# Designing a minibinder for a Synechococcus DUF985 protein

The binder covers a surface formed by two stretches of a DUF985 domain-containing protein from an unclassified Synechococcus. One, near the N-terminus, offers basic side chains and a proline. The other, near the C-terminus, mixes aromatic, aliphatic and polar residues.

Target sequence: MNNLEGLIQQHQLKRHPEGGWYRELHRSTALVQRPDAAKRPGLTAILFLLPKDEISCWHRVVGADEAWIHIDGADLNLFQCKPDGSGLQETSLNRNNPLHVVPGGCWQAARCDGSYALVSCCVGPGFDFADFEMLRQQLESKRPVLPHPELI

Starting 70-residue binder: MKNDDDEDDDALFDFVFGIYQKIKQLIQEAIDSGDLSPSEKRELKRLLKRLDNFFNFFVRFYDSEKKKRQ

Here is the predicted structure of the unmutated complex.
């Protein structure tokens, strides 16, 4: 059993649709109402593991901010674009720069700069798959052109 | 860690999620078209909510079946 397999088993991680491995660590019992009237948990938090040979493919969470918090492993390269696909930001998450928040509706993708990166992703208001969009699943007519096409 | 069951499960999720996302986009395009009455828009918005609920049920079912095989 290699170190990566050990981490997956230790934290009871499962595959995430965006790529990588995750487990939900928290889901608030308190509900909040968003400006669009949707009701969501106040906060959700996951543990997310991204190995060298996997990517977090271009995706977005609509209506909620997502904080990425570096915990362990290699640097994680986090890419962010505005909803229209412009304004690429790149952030290297590591112990010296441990936190970045992707605002709701912005596109995001990630790649590990080493064997693996371990992070927490916290979403507020809490995560629901109704808010989750993968770029590759967008209709061609609605699909913005994003940089780093290898991350689709 | 990956095996044939994991690959089949990943493919199933991606297929269902893809269909779900495309249907949502088409319904939203109809809502945004300007061709619908307020009543028709409300009905399509209710349909979107039902579709979201169905997909969340699918995710719970998918997670449950995957755990049984692991």
């Amino acid at each position: 059993m290699n170190n990566l397999e050990g981490l997956i088993q230790q934290h009871q991680l499962k595959r995430h649709p965006e790529g990588g491995w995750y487990r939900e660590l928290h889901r608030s019992t308190a509900l909040v109402q968003r400006p669009d009237a949707a009701k969501r948990p106040g906060l959700t938090a996951i543990l997310f593991l991204l190995p060298k040979d996997e990517i977090s493919c271009w995706h977005r969470v609509v209506g909620a901010d997502e904080a990425w918090i570096h915990i362990d492993g290699a640097d994680l390269n986090l890419f962010q674009c505005k909803p229209d696909g412009s304004g690429l930001q790149e952030t290297s998450l590591n112990r010296n720069n441990p936190l970045h928040v992707v605002p709701g509706g912005c596109w995001q993708a990630a790649r590990c700069d080493g064997s693996y990166a371990l992070v927490s992703c916290c979403v507020g208001p809490g995560f629901d798959f109704a808010d989750f969009e993968m770029l590759r699943q967008q209709l061609e007519s609605k699909r913005p052109v994003l940089p780093h096409p290898e991350l689709i | 860690m990956k095996n044939d069951d994991d690959e089949d499960d990943d493919a199933l999720f991606d297929f269902v999620f893809g269909i779900y996302q495309k249907i949502k986009q088409l319904i939203q395009e109809a809502i945004d078209s300007g061709d619908l009455s307020p009543s028709e828009k409300r009905e399509l918005k209710r349909l979107l909510k039902r579709l979201d609920n169905f997909f969340n049920f699918f995710v719970r079912f998918y997670d449950s079946e995957k755990k049984k095989r692991q």

All structures and effects on binding here are computed, not measured.

The binder's first helix runs from the target's Arg15 past Phe129 and Phe132 to Lys142, while its second meets the target's Lys14 and Asp128 to Ala130. Each variant is compared with the working design, the best so far, and mutations are always in the binder.

## 1. Positions 2, 29 and 63

Lys2 to Pro, Glu29 to Gln and Asp63 to Glu make predicted affinity fall sharply. In the starting design, Glu29 lies against the target's Lys142 and Asp63 forms a salt bridge with its Lys14. Removing one charge and lengthening the other side chain may disturb both pairings, but the variant cannot be placed reliably on the target.

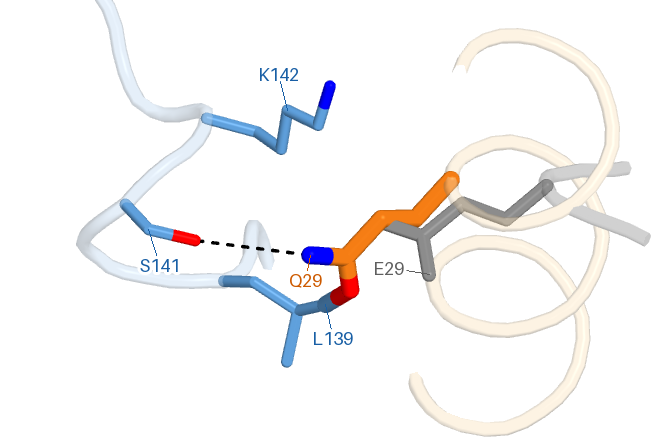
Glu29 to Gln near target Leu139 and Lys142, with the old side chain gray, the new one orange and target residues blue. Dashes in these pictures mark polar contacts in a single prediction; the text counts only contacts that most of the models share.

## 2. Positions 14, 24, 25 and 29

With Asp14 to Phe, Lys24 to Gln, Gln25 to Arg and Glu29 to Asp, the design ranks far lower. Asp14 pairs with the target's Arg136, and Lys24 and Gln25 hydrogen-bond to the target's backbone. Several polar contacts are at risk together, and no dependable complex shows which matters.

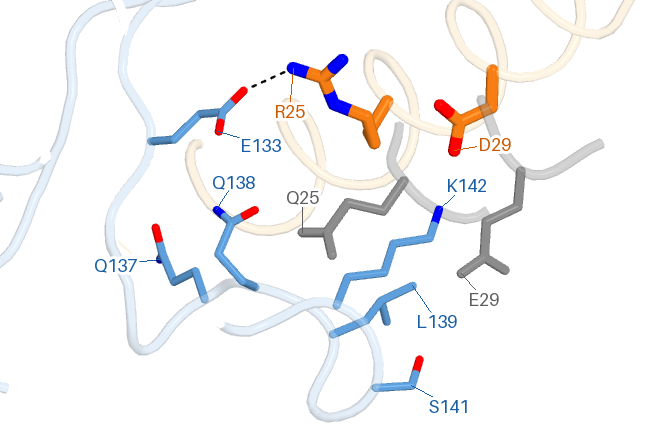
Gln25 to Arg and Glu29 to Asp beside target Gln137, Gln138, Leu139 and Lys142.

## 3. Positions 13, 26 and 59

Phe13 to Met, Leu26 to Met and Val59 to Tyr are expected to reduce affinity. Met13 loses the ring's contacts with target Pro17 and Phe129, and Met26 only grazes target Leu139. Tyr59 still meets target Phe129 and adds a hydrogen bond to target Tyr22, apparently too little to offset the lost packing.

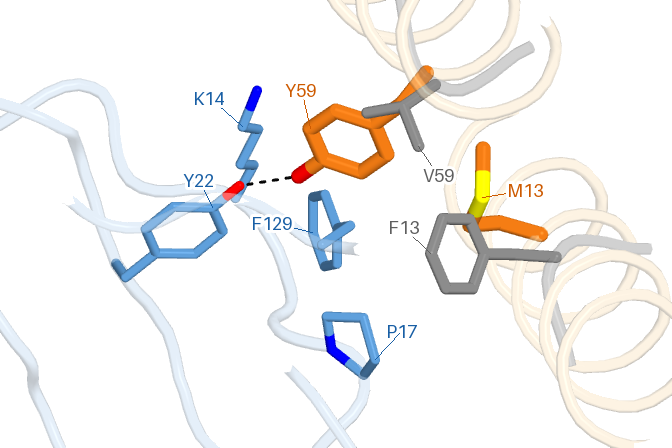
Val59 to Tyr and Phe13 to Met among target Lys14, Pro17, Tyr22 and Phe129.

## 4. Positions 21, 52 and 70

After Gln21 to Met, Asp52 to Ser and Gln70 to Asn, predicted affinity is higher, and this becomes the working design. Met21 trades a hydrogen bond to the backbone of target Phe132 for packing against that residue, which suits a flexible, nonpolar side chain. Ser52 hydrogen-bonds to target Asp128, where the old aspartate may have been repelled. Asn70 makes no lasting contact.

Binder Phe17 and Tyr20 also settle against target Phe129, while Phe13 leaves it and Asp14 loses target Arg136. No single mutation can be credited.

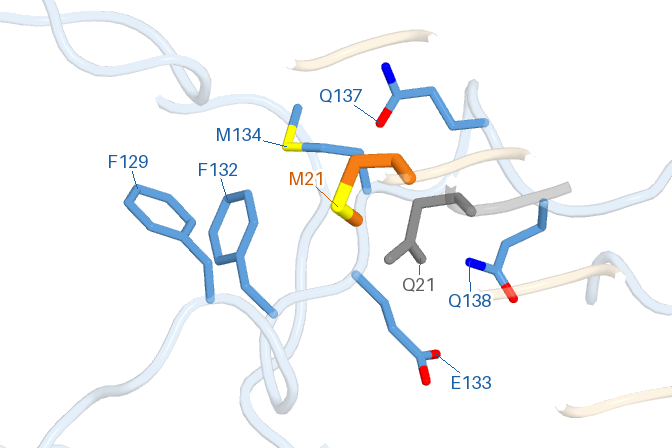
Gln21 to Met beside target Phe132, Glu133 and Gln137.

## 5. Positions 10, 21 and 60

The variant with Asp10 to Glu, Met21 to Asn and Arg60 to Met is predicted to bind much worse. Its placement is uncertain, but short, polar Asn21 probably cannot replace methionine against target Phe132, and Glu10 may shift the salt bridge to target Arg15. Removing Arg60's positive charge near target Arg27 does not rescue it.

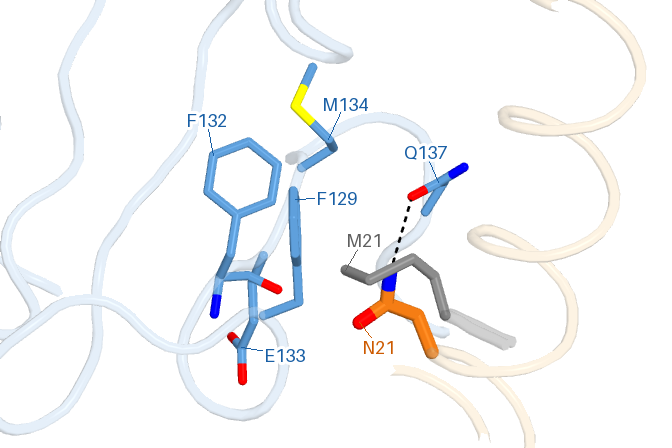
Met21 to Asn near target Phe132, Glu133 and Gln137.

## 6. Positions 17 and 24

Phe17 to Gln with Lys24 to Ile ranks far lower. Phe17 sits against target Pro17, Phe129 and Phe132, while Lys24 hydrogen-bonds to the backbone of target Phe129, Ala130 and Phe132. Glutamine lacks the ring and isoleucine the amine, so either loss could explain why no convincing complex forms.

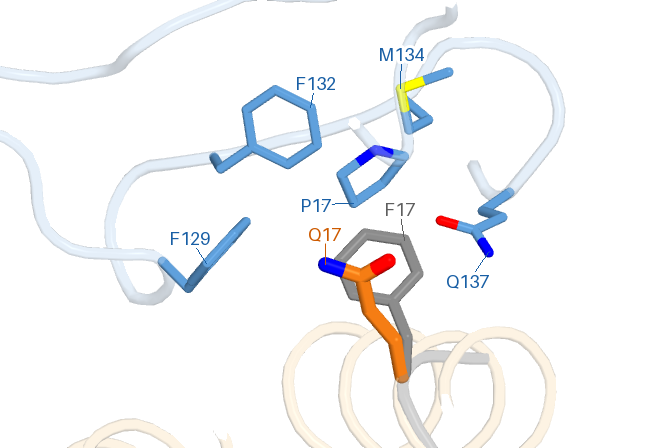
Phe17 to Gln, with the variant laid onto the earlier design's pose, near target Pro17, Phe129 and Phe132.

## 7. Positions 13, 20 and 21

Predicted affinity falls steeply with Phe13 to Met, Tyr20 to Lys and Met21 to Gln. The original residues cover target Pro17, Phe129 and Phe132, respectively, and Tyr20 also hydrogen-bonds to the backbone of target Ala130. The variant has no trustworthy placement, plausibly because so much nonpolar contact is altered at once.

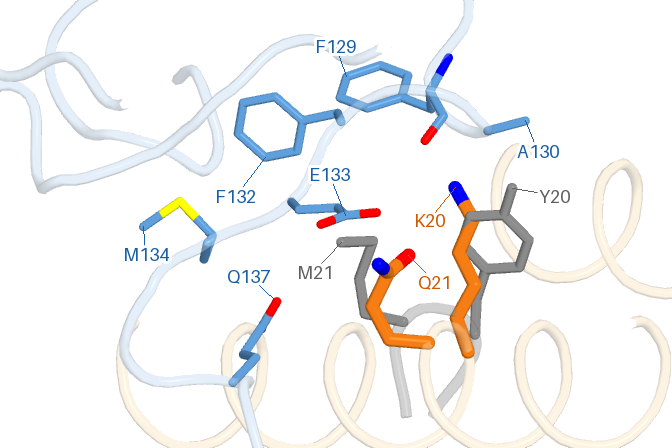
Met21 to Gln and Tyr20 to Lys beside target Phe129, Ala130 and Phe132.

## 8. Positions 21 and 55

Met21 to Gln and Phe55 to Trp are expected to reduce affinity greatly, and the binding geometry is unresolved. Phe55 rests against target Phe129, where tryptophan may be too bulky. Glutamine gives up methionine's nonpolar tip, but the starting design bound in the model with Gln21, so that reversion may not be the whole cause.

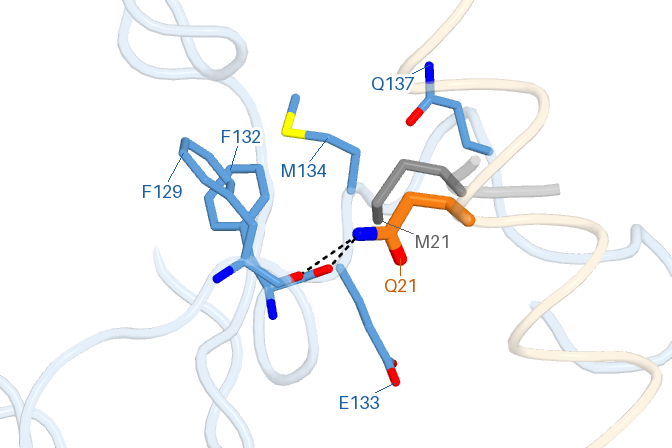
Met21 to Gln near target Phe132, Glu133 and Gln137.

## 9. Positions 17, 25, 29 and 55

Combining Phe17 to Ile, Gln25 to Arg, Glu29 to Leu and Phe55 to Asn gives much lower predicted affinity. Two rings that meet target Phe129 are removed, and the region facing target Leu139 and Lys142 becomes more positive. Either change could hurt, but the modelled complex is too uncertain to separate them.

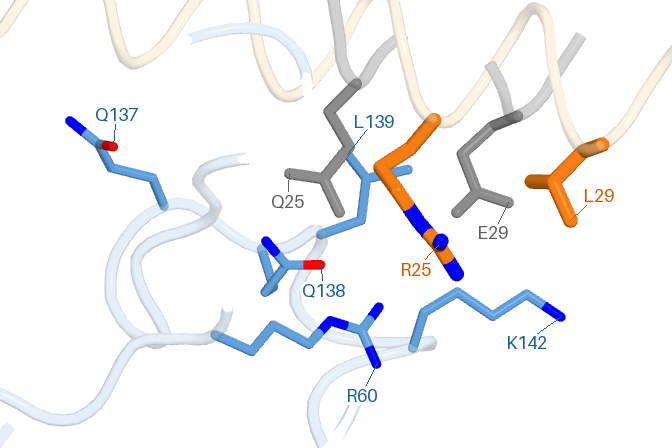
Gln25 to Arg and Glu29 to Leu with target Arg60, Gln138, Leu139 and Lys142.

## 10. Positions 17 and 29

With Phe17 to Val and Glu29 to Trp, the binder ranks far lower and finds no clear seat. Valine is nonpolar but probably too short to span target Pro17, Phe129 and Phe132. Tryptophan also removes the negative charge beside target Lys142.

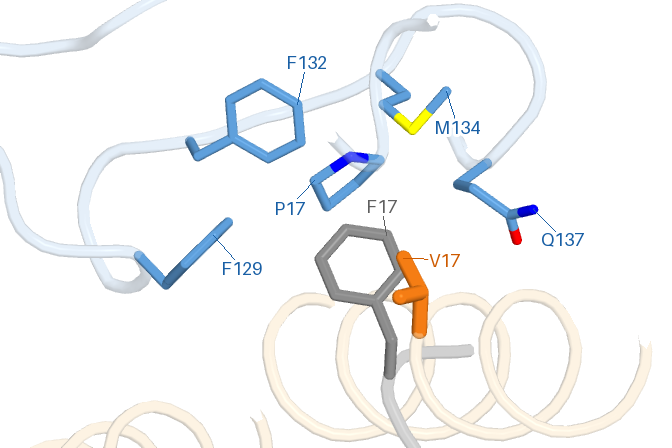
Phe17 to Val facing target Pro17, Phe129 and Phe132.

## 11. Positions 7, 13, 14 and 22

Glu7 to Ile, Phe13 to Tyr, Asp14 to Phe and Lys22 to Glu lower predicted affinity. Tyr13 keeps the contact with target Pro17, and Phe14 exchanges a salt bridge to target Arg15 for packing along Arg15 to Pro17. Ile7 and Glu22 make no stable contact, and binder Gln25 loses target Leu139. These changes do not single out a cause.

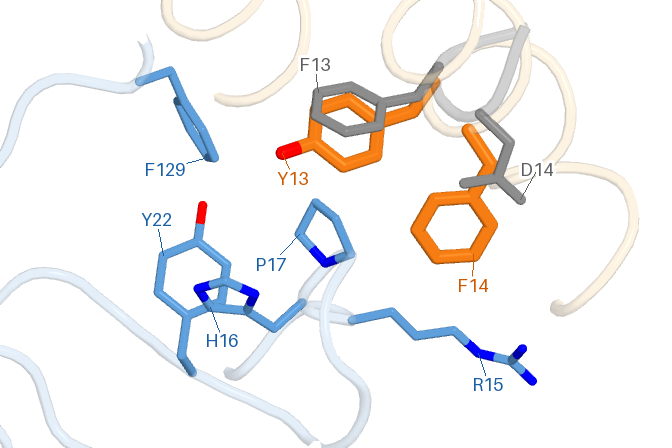
Phe13 to Tyr and Asp14 to Phe beside target Arg15, His16 and Pro17.

## 12. Positions 2, 27, 28 and 62

Predicted affinity rises with Lys2 to Arg, Ile27 to Leu, Gln28 to Lys and Tyr62 to Ser, and all four are carried forward. Unlike the glutamine, Lys28 reaches the target, forming a salt bridge with Glu133 and a hydrogen bond to the Ala130 backbone. Arg2 adds packing against target Trp21, though it remains near the like-charged Arg15.

Leu27 and Ser62 stay off the interface, and Ser52 loses its bond to target Asp128. The new contacts from Lys28 and Arg2 are plausible contributors, but neither is tested alone.

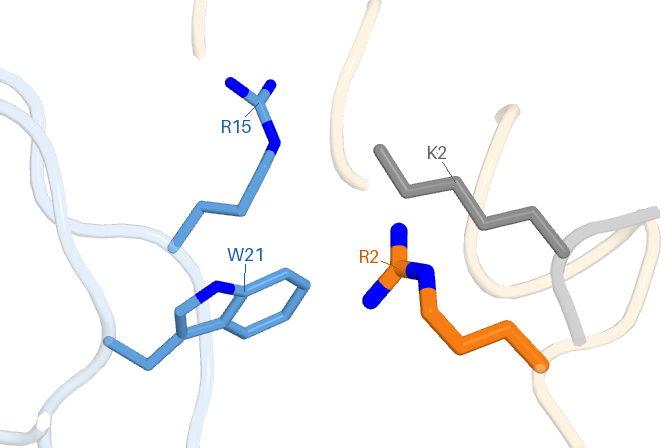
Lys2 to Arg near target Arg15 and Trp21.

## 13. Positions 4 and 66

Asp4 to Lys and Lys66 to His are expected to enhance affinity, and both join the working design. Lys66 only brushes target Leu13 and Lys14, whereas His66 lies against Lys14 and hydrogen-bonds to the backbone of target Gln12 and Leu13. A largely neutral ring may suit this basic neighborhood better.

Binder Asn70 gains a backbone hydrogen bond to target Gln12, and Arg2 is no longer close to target Arg15. Lys4 makes no persistent contact but could act indirectly.

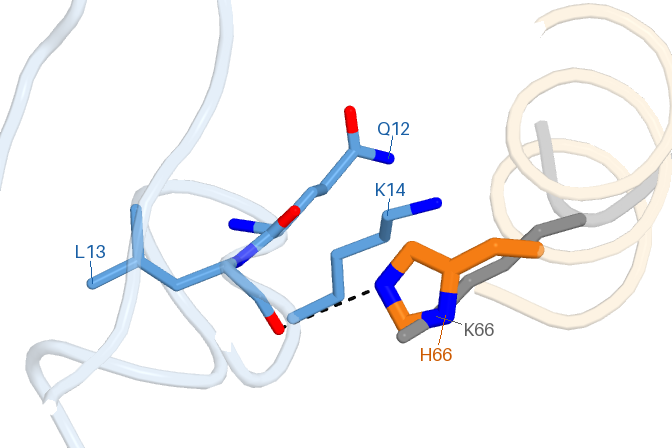
Lys66 to His beside target Gln12, Leu13 and Lys14.

## 14. Positions 25, 52 and 59

The variant with Gln25 to Glu, Ser52 to Pro and Val59 to Met ranks far lower. Glu25 retains target Leu139 and Pro52 meets target Ala130, but Met59 holds target Phe129 only loosely. Binder Tyr20 loses target Phe129 and Ala130, and Met21 loses target Phe132, despite a new salt bridge from binder Asp32 to target Lys142. Proline in the helix or extra bulk at position 59 may displace the central contacts.

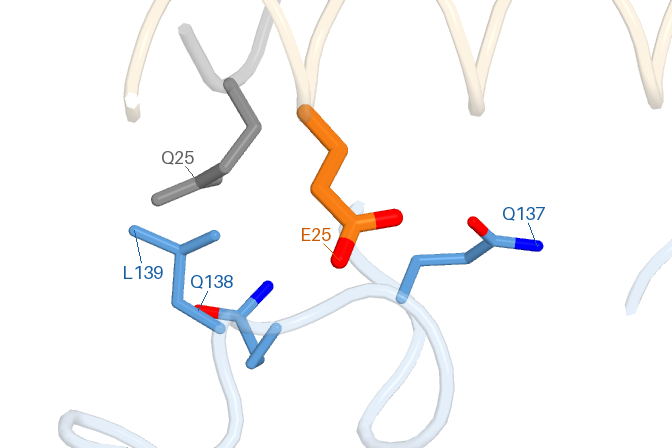
Gln25 to Glu near target Gln137, Gln138 and Leu139.

## 15. Positions 13, 21 and 28

Phe13 to Trp, Met21 to His and Lys28 to Ile are predicted to bind much worse, with no credible bound arrangement. Isoleucine cannot keep the salt bridge to target Glu133. Histidine is more polar and rigid than methionine against target Phe132, and tryptophan may crowd target Pro17.

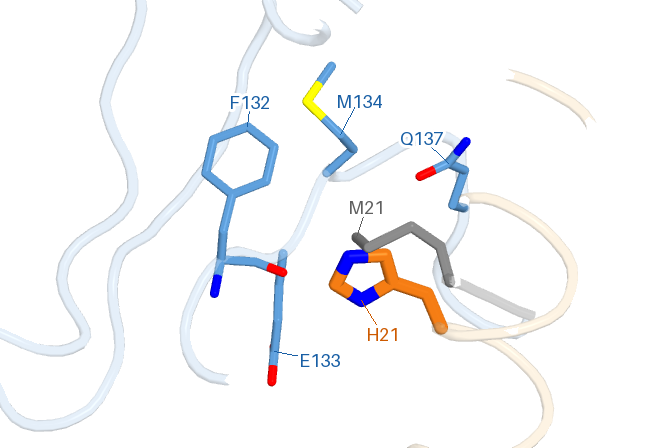
Met21 to His beside target Phe132, Glu133 and Gln137.

## 16. Positions 14 and 59

Asp14 to Leu and Val59 to Ser leave predicted affinity about the same, so the working design stays. Leu14 replaces the salt bridge with packing against target Arg15 and Pro17. Ser59 keeps target Phe129 and adds a backbone hydrogen bond to target Lys14. The binder's N-terminus gains contacts while His66 loses some, so the effects may cancel.

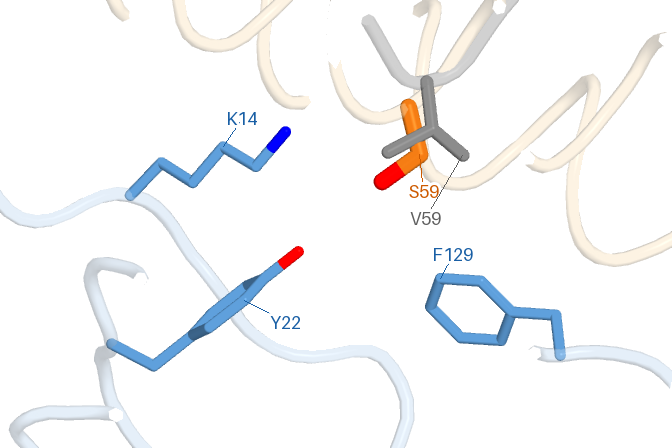
Val59 to Ser among target Lys14, Tyr22 and Phe129.

## What this target wants from a binder

The best design is variant 13, which ranks far higher than the start and has a confidently predicted interface.

Final sequence: MRNKDDEDDDALFDFVFGIYMKIKQLLKEAIDSGDLSPSEKRELKRLLKRLSNFFNFFVRFSDSEHKKRN

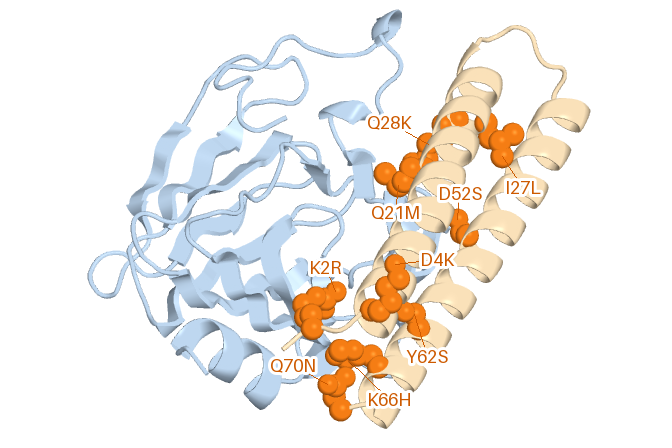
The whole final complex, with the target pale blue, the binder pale orange and side chains that differ from the start as orange spheres.

The predictions favor a nonpolar center over target Pro17, Phe129 and Phe132, built from aromatic binder residues at 13, 17, 20 and 55, methionine at 21 and a small side chain at 59. Around it, they favor binder Lys24 and Lys28 for the backbone near target Ala130, with Lys28 also pairing with target Glu133.

At the edges, the favored design sets acidic binder residues 10, 63 and 29 against target Arg15, Lys14 and Lys142, respectively. Binder Gln25 covers target Leu139, His66 bonds to the backbone of target Gln12 and Leu13, and Arg2 meets target Trp21. Position 14 appears to accept leucine as well as aspartate, at least alongside Ser59.

The predictions argue against replacing binder Phe13, Phe17 or Glu29, putting polar residues in place of Met21, charging position 25 or enlarging positions 55 and 59. Every variant changes several residues, so these preferences are inferences from combinations.